Substitutions in a nanobody designed against a DUF1311 domain-containing protein

The target is a DUF1311 domain-containing protein from Luteibacter anthropi.

Target sequence: MWCKSISAVLLFTTILNSSVALAKQSSADRPAEIGLRLSYQECINASGGVNPAMRDCMSVEFAFQDERLNAVYKKLMGTLVAEEKQLLRNEERSWIRHKDAACSAGDEPGQTDEVTAYDCVVIETARRAQELEHRIGK

Starting nanobody, numbered sequentially along the chain: EVQLVESGGGLVQPGGSLRLSCAASGYTSSIDAMGWYRQAPGKGREFVAAISKGGITSYADSVKGRFTISRDNSKNTVYLQMNSLRAEDTAVYYCAAYVGGPGYRSYWGQGTQVTVSS

A model of the two together, with the target as the first chain:
């Protein structure tokens, strides 16, 4: 199950697919658009779909994306006045609750559930970092 | 809960080498990854390198080819070998550990100063 975000755009390509080449490519393009590193895709591809190997890939990419998000959050916070800082703190707490709920592995997760949830966290973290980076440019 | 103890920082000339160590203790069996981060004066903290439980490594572009992260499986310790050091590598270096999957917690060391200066 793929992660969902509070993304304002409703235009998901919930397309049936099989017109093969483009459907596959559009999945790959989405990771690059939110700043997932190429080494992440290469690591996942090399894993052969093995859950522990995929988890290894996810953990090192998450280490990068988590700090990316923390860094941009601090930078954005530094541009705001006191009232706006409080609004951003509240927004980030709400985002954390959303991410935790959306990326839950459930009560009795198997290995595939855990890997799916971890991928969700990586994607949500990268997407949030991009959202905040965009706000600094305004 | 995880505790991290860093060592190995210091003063070194440009072109020199240092090896940082970070020993993890406590609830270490659930550590998914450990990493190194740095913060130079007046800058934000940035990712340097990470290594997963299974040994997959990742590096920032700025250190690739000069720094090597490794781990000692028997001691819950990660190392950062820093070669060909430059003035730009001057920073406080922090070790971090990531415990658990999607509901994870992160733990951080106190930091160790690395200064590259003639």
């Amino acid at each position: 199950m793929w992660c969902k975000s509070i993304s304002a755009v409703l235009l998901f390509t919930t397309i049936l697919n099989s017109s093969v080449a483009l459907a596959k490519q559009s999945s790959a393009d989405r990771p690059a658009e939110i700043g997932l590193r190429l080494s992440y895709q290469e690591c996942i591809n090399a894993s052969g779909g093995v859950n522990p190997a995929m988890r290894d890939c996810m953990s090192v990419e998450f280490a990068f994306q988590d700090e990316r998000l923390n860094a941009v959050y601090k930078k954005l916070m530094g541009t705001l006045v006191a009232e706006e800082k409080q609004l951003l703190r509240n927004e980030e707490r709400s985002w954390i609750r959303h991410k935790d709920a959306a990326c839950s592995a459930g009560d009795e997760p198997g290995q595939t559930d855990e890997v799916t949830a971890y991928d969700c966290v990586v994607i949500e973290t990268a997407r949030r970092a991009q959202e905040l980076e965009h706000r600094i440019g305004k | 809960e995880v505790q991290l103890v860093e060592s190995g920082g210091g003063l070194v000339q440009p072109g020199g080498s240092l090896r940082l160590s970070c020993a993890a203790s406590g609830y270490t069996s659930s550590i998914d990854a450990m990493g190194w981060y740095r913060q130079a004066p007046g800058k934000g903290r940035e990712f340097v390198a990470a290594i997963s439980k299974g040994g997959i490594t990742s590096y920032a572009d700025s250190v690739k080819g000069r720094f090597t992260i490794s781990r000692d499986n028997s001691k819950n310790t990660v190392y950062l070998q820093m070669n060909s050091l430059r003035a730009e590598d001057t920073a406080v270096y922090y070790c971090a550990a990531y415990v658990g999957g999607p509901g994870y917690r992160s733990y951080w060391g106190q930091g160790t100063q690395v200064t590259v200066s003639s």

All structures and outcomes here are computed, with each candidate judged from a predicted complex rather than by experiment.

Candidate 1. The binder's serine 58 changes to aspartate and tyrosine 104 to arginine. Ser58, in CDR2, hydrogen-bonds to target Arg37 and touches Val60, while Tyr104, in CDR3, rests against target Phe62. Predicted binding is much weaker than for the starting nanobody, which remains the working design. No reliable complex emerges. Both substitutions bring charge toward hydrophobic target residues, a plausible cost that cannot be assigned to either alone.

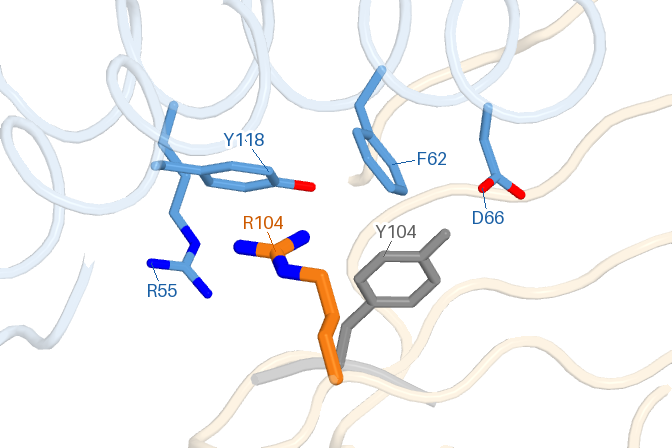
Tyrosine 104 to arginine, overlaid on the earlier pose near target Arg55, Phe62, Asp66 and Tyr118, with the old side chain gray, the new one orange and target residues blue. The close-ups each come from a single predicted structure, whose polar contacts are dashed; the discussion ignores those that don't recur across predictions.

Candidate 2. Isoleucine 56 changes to valine and tyrosine 104 to phenylalanine. Ile56, in CDR2, lies against target Cys43 and Asp56, and Tyr104 against Phe62. The pair outperforms the start in silico and is carried forward. Val56 keeps the same partners, while Phe104 reaches target Tyr118 and Val121 as well as Phe62. Binder Pro102 loses Tyr118, but binder Asp32 gains hydrogen bonds to Tyr118 and, through the backbone, to target Ser59. A ring without a hydroxyl may settle better into this hydrophobic patch, although Val56 could also contribute.

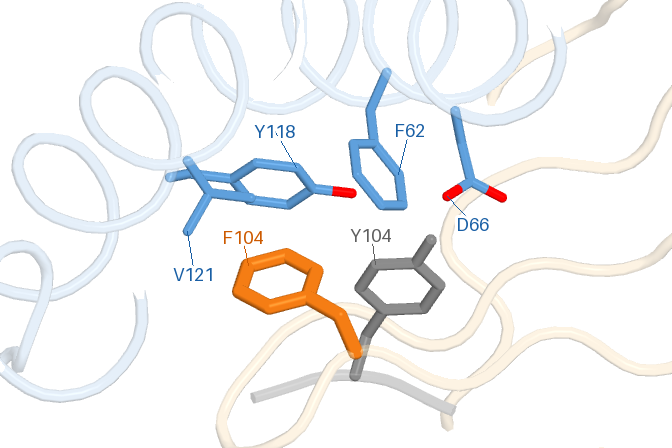
Tyrosine 104 to phenylalanine, with target Phe62, Asp66, Tyr118 and Val121.

Candidate 3. In CDR3, tyrosine 98 becomes lysine and phenylalanine 104 becomes valine. Tyr98 contacts target Phe62, Ala63 and Asp66, and Phe104 covers Phe62, Tyr118 and Val121. Computed binding goes down sharply, and the working design stands. The binder can no longer be placed with confidence. Both rings around Phe62 are gone, and a flexible charged chain and a short branched one probably cannot replace their broad surfaces.

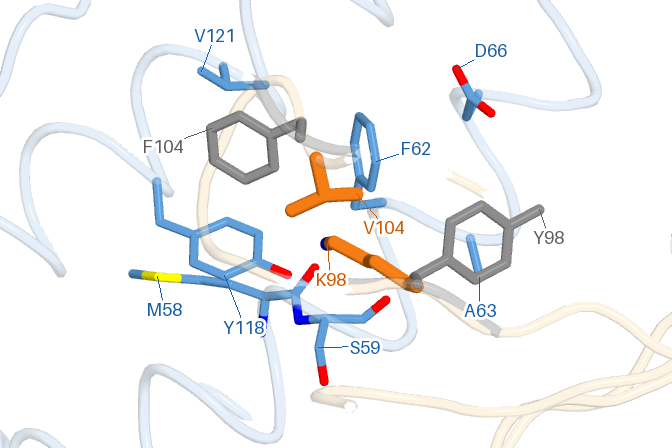
Phenylalanine 104 to valine and tyrosine 98 to lysine, overlaid on the earlier pose near target Phe62, Ala63, Asp66, Tyr118 and Val121.

Candidate 4. Serine 52 changes to aspartate. This CDR2 serine sits against target Asp56 and hydrogen-bonds to it. The substitution is expected to hurt greatly and is dropped. The prediction yields no dependable binding mode, probably because a small hydrogen-bond donor gives way to a larger, negatively charged group facing another carboxylate.

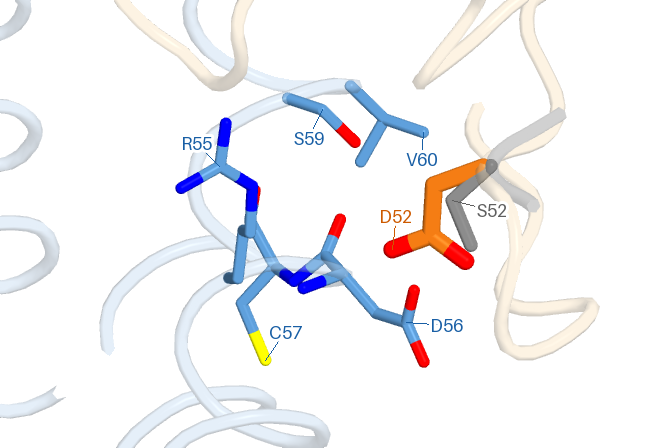
Serine 52 to aspartate, overlaid on the earlier pose near target Arg55, Asp56, Ser59 and Val60.

Candidate 5. Alanine 33 becomes leucine and tyrosine 59 becomes phenylalanine. Ala33, in CDR1, touches target Ser59, and Tyr59, in CDR2, only grazes target Arg37. The candidate is far inferior by the score and is set aside. Leu33 adds target Val60, while Phe59 has no consistent partner. Binder Asp32 gains packing against Tyr118 but loses its backbone bond to Ser59, and framework Arg45 no longer lies against target Glu67. Leucine may wedge the surfaces apart, though its effect is not separated from that of Phe59.

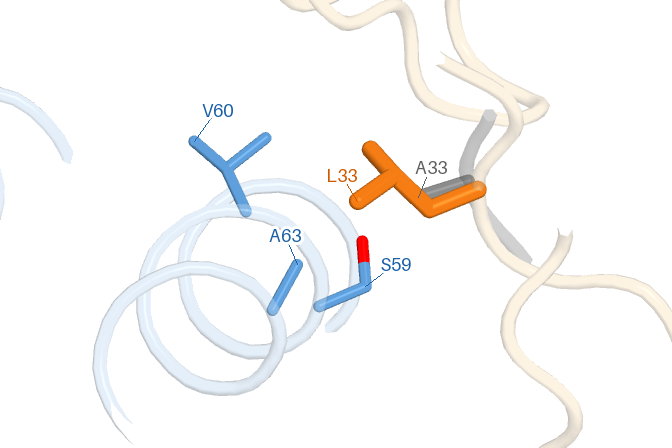
Alanine 33 to leucine, with target Ser59, Val60 and Ala63.

Candidate 6. Aspartate 32 changes to serine and tyrosine 59 to phenylalanine. Asp32, in CDR1, forms a salt bridge with target Arg55, a hydrogen bond to Tyr118 and a backbone bond to Ser59, whereas Tyr59 just reaches Arg37. This pair underperforms by a wide margin in silico and is not kept. Ser32 merely brushes Ser59 and Tyr118, and Phe59 stays marginal at Arg37. The binder shifts, and its Val56 leaves target Cys43. Loss of the charged anchor is the likely cause, although a cost from Phe59 cannot be excluded.

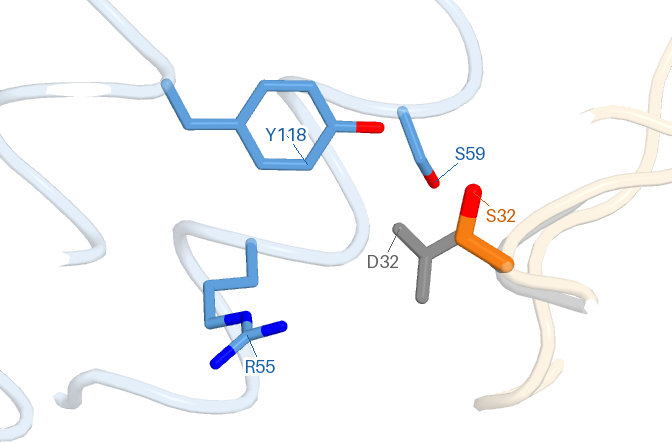
Aspartate 32 to serine, with target Arg55, Ser59 and Tyr118.

Candidate 7. Aspartate 32 changes to asparagine, with no other substitution at or around its contacts with target Arg55, Ser59 and Tyr118. Predicted binding is far weaker, so aspartate stays. No trustworthy arrangement of the two proteins is found. Asparagine has nearly the same size and can still form hydrogen bonds, which suggests that the negative charge facing Arg55 is what matters.

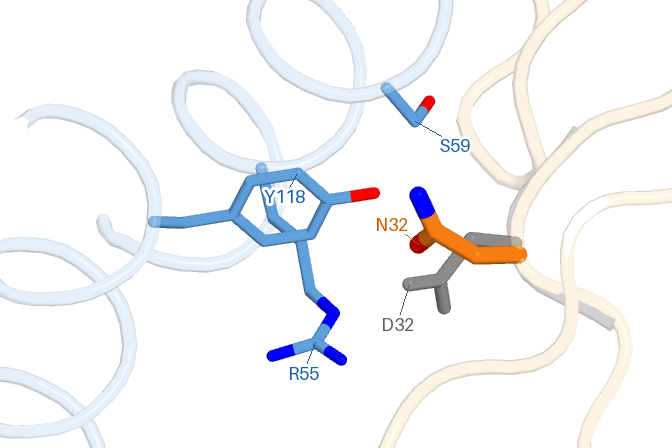
Aspartate 32 to asparagine, overlaid on the earlier pose near target Arg55, Ser59 and Tyr118.

Candidate 8. Aspartate 32 becomes phenylalanine and glycine 101 becomes serine. Asp32 holds target Arg55, Ser59 and Tyr118, while Gly101, in CDR3, makes only glancing contact with Arg55. Computed binding drops steeply, and neither substitution is retained. The modelled placement is unreliable. Phenylalanine offers neither charge nor side-chain hydrogen bonds, which could account for the result and leaves the effect of Ser101 unknown.

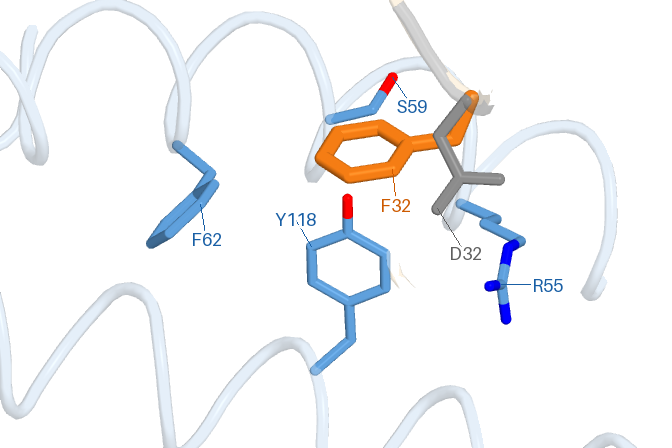
Aspartate 32 to phenylalanine, overlaid on the earlier pose near target Arg55, Ser59, Phe62 and Tyr118.

Candidate 9. Serine 52 changes to tyrosine and glycine 101 to leucine. Ser52 hydrogen-bonds to target Asp56, and Gly101 sits at the fringe of Arg55. By the score the result is greatly inferior, leaving the working design unchanged. No well-defined complex is predicted. Tyrosine has a hydroxyl, but carries it on a large ring that probably cannot fit where serine meets Asp56. Leu101 may add a cost of its own.

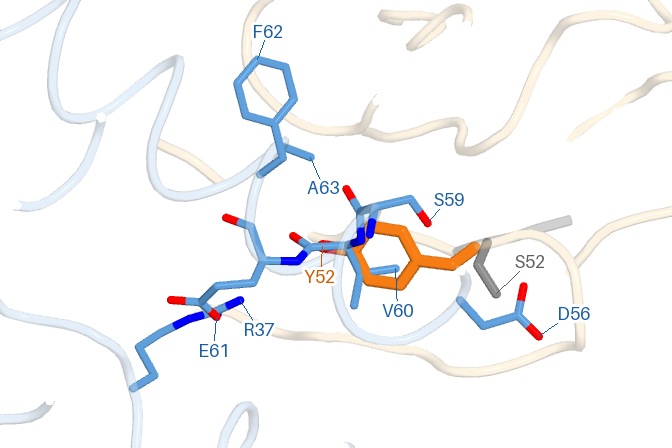
Serine 52 to tyrosine, overlaid on the earlier pose near target Asp56, Ser59 and Val60.

Candidate 10. Serine 52 becomes histidine and phenylalanine 104 becomes tryptophan. The serine bonds to target Asp56, and the phenylalanine lies against Phe62, Tyr118 and Val121. Together the substitutions are expected to hurt badly, and both are discarded. The binder's position becomes uncertain. Either larger side chain could crowd its site, but because other replacements of Ser52 also fare poorly, this says little about tryptophan itself.

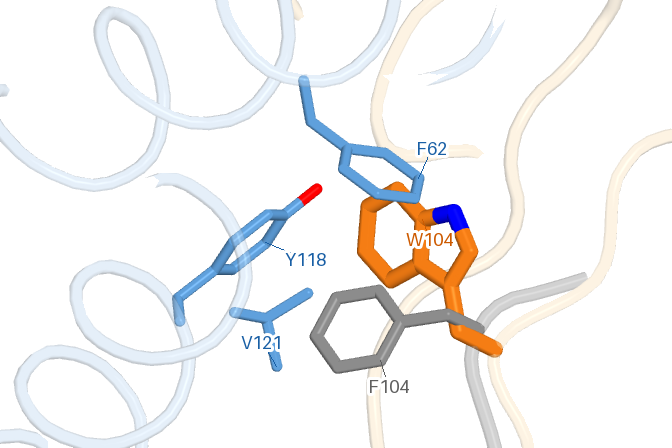
Phenylalanine 104 to tryptophan, overlaid on the earlier pose near target Phe62, Tyr118 and Val121.

Candidate 11. Tyrosine 98 changes to phenylalanine and glycine 101 to arginine. Tyr98 touches target Phe62, Ala63 and Asp66, and Gly101 grazes Arg55. Predicted binding is stronger, and this becomes the working design. Phe98 keeps Phe62 and Ala63 but gives up Asp66. Arg101 reaches target Glu114 and forms a salt bridge, despite lying near the like charge of Arg55, and binder Asp32 now also rests against Tyr118. The gain may come from the new ion pair, the less polar ring or both.

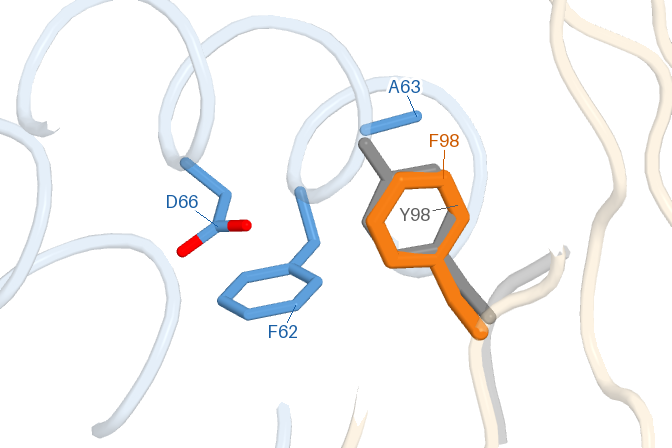
Tyrosine 98 to phenylalanine, with target Phe62, Ala63 and Asp66.

Candidate 12. Serine 58, which hydrogen-bonds to target Arg37 and touches Val60, changes to phenylalanine. The candidate underperforms in silico, so serine is retained. Phe58 spreads over target Ser39, Tyr40, Val60 and Glu61, and binder Tyr59 gains a backbone hydrogen bond to Arg37. The wider contact apparently does not repay the loss of serine's hydrogen bond, perhaps because the ring covers partly polar surface.

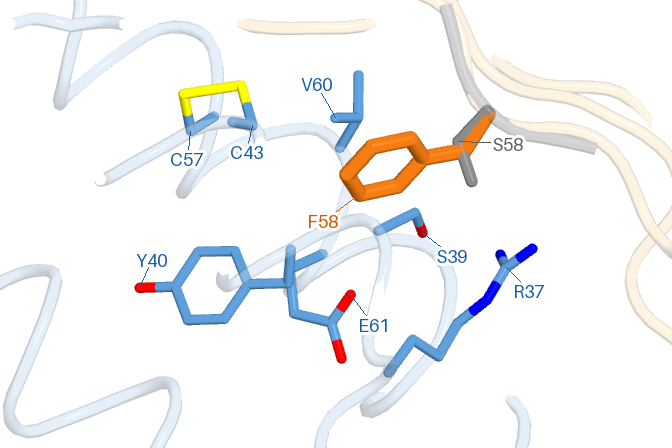
Serine 58 to phenylalanine, with target Arg37, Ser39, Tyr40, Val60 and Glu61.

Candidate 13. Serine 52 and arginine 101 both become tyrosine. Ser52 bonds to target Asp56, while Arg101 pairs with Glu114 and lies close to Arg55. Computed binding goes far down, and the pair is rejected. The prediction does not settle on a credible complex. The Glu114 salt bridge is no longer possible, but Tyr52 is shared with candidate 9, so crowding at Asp56 may be explanation enough.

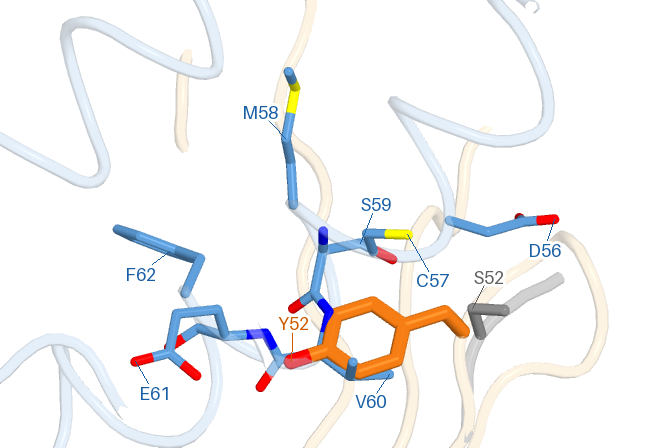
Serine 52 to tyrosine, overlaid on the earlier pose near target Asp56, Ser59 and Val60.

Candidate 14. Glycine 100 changes to serine. This CDR3 glycine has only faint contact with target Arg55. The substitution is expected to help and enters the working design. Ser100 hydrogen-bonds to Arg55 and lies against Tyr118, the same residues that binder Asp32 engages. A small polar side chain seems to reinforce that site without crowding it, and replacing glycine may also steady the loop.

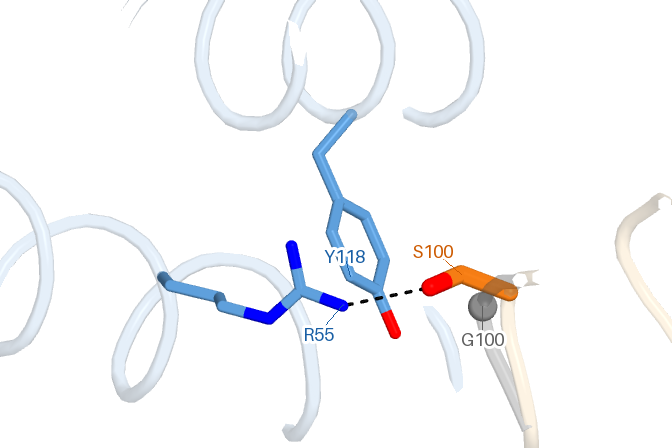
Glycine 100 to serine, with target Arg55 and Tyr118.

Candidate 15. Aspartate 32 becomes asparagine and phenylalanine 98 returns to tyrosine. Asp32 engages target Arg55, Ser59 and Tyr118, and Phe98 lies against Phe62 and Ala63. The candidate is much inferior by the score and is not adopted. No convincing docking is obtained. Tyr98 is tolerated in earlier designs, whereas Asn32 alone disrupts candidate 7, so the missing charge is the likelier cause. Ser100 does not appear to compensate.

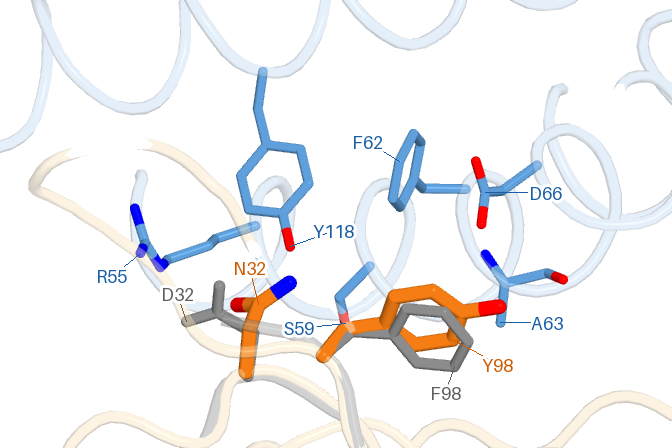
Phenylalanine 98 to tyrosine and aspartate 32 to asparagine, overlaid on the earlier pose near target Arg55, Ser59, Phe62, Ala63, Asp66 and Tyr118.

Candidate 16. Serine 52 changes to leucine and serine 58 to phenylalanine. These serines hydrogen-bond to target Asp56 and Arg37, respectively, and Ser58 also touches Val60. Predicted binding is very much weaker, and the working design keeps both serines. The binder has no dependable position on the target. Phe58 alone causes a smaller decline in candidate 12, suggesting a further cost from a bulky, nonpolar leucine against Asp56.

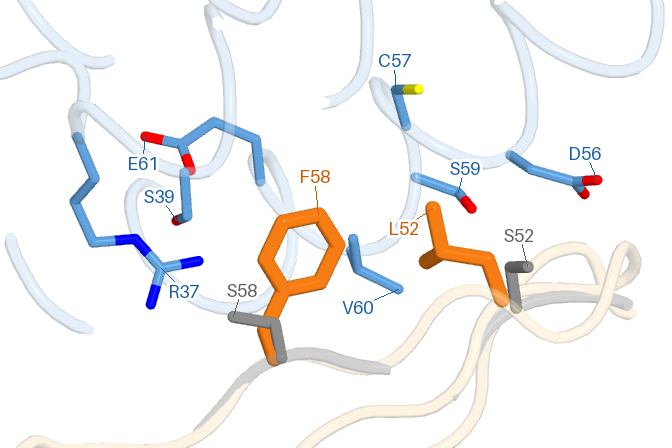
Serine 52 to leucine and serine 58 to phenylalanine, overlaid on the earlier pose near target Arg37, Asp56, Val60 and Glu61.

The best design overall is candidate 14, which carries Val56, Phe98, Ser100, Arg101 and Phe104. Its interface is confidently modelled, and its predicted binding is far stronger than that of the starting nanobody.

Final sequence: EVQLVESGGGLVQPGGSLRLSCAASGYTSSIDAMGWYRQAPGKGREFVAAISKGGVTSYADSVKGRFTISRDNSKNTVYLQMNSLRAEDTAVYYCAAFVSRPGFRSYWGQGTQVTVSS

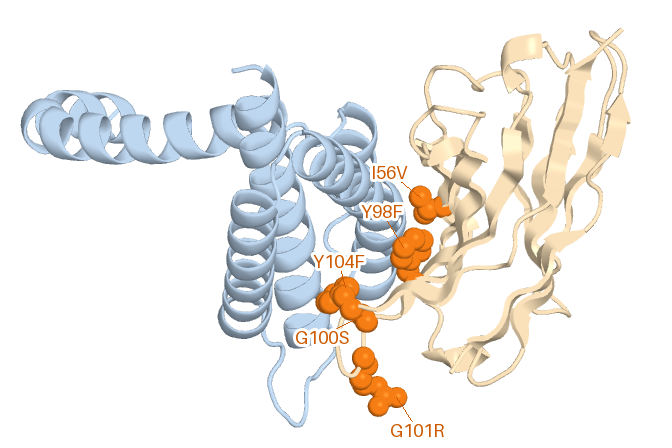
The whole final complex, with the target pale blue, the binder pale orange and side chains that differ from the start shown as orange spheres.

On this largely helical target surface, the predictions favor precise polar contacts beside a hydrophobic patch. Target Arg55 is best met by a negative charge at binder position 32, supported by serine at 100. Target Asp56 and Arg37 suit small hydrogen-bonding side chains, namely serine at binder positions 52 and 58. Phenylalanines at 98 and 104 cover target Phe62, Ala63, Tyr118 and Val121, though each arrives with another substitution, Arg101 and Val56 respectively. Arg101 can reach Glu114, but that contact is not evident in the final model and is less certain. Binder framework residues Tyr37, Arg45 and Phe47 complete the interface at target Ala63, Phe64 and Glu67, and are never varied.

The predictions argue against neutralizing Asp32, placing charge or bulk at 52, and putting phenylalanine at 58. More tentatively, because the evidence comes from paired substitutions, they disfavor enlarging Ala33 or exchanging the rings at 98 and 104 for charged or small side chains.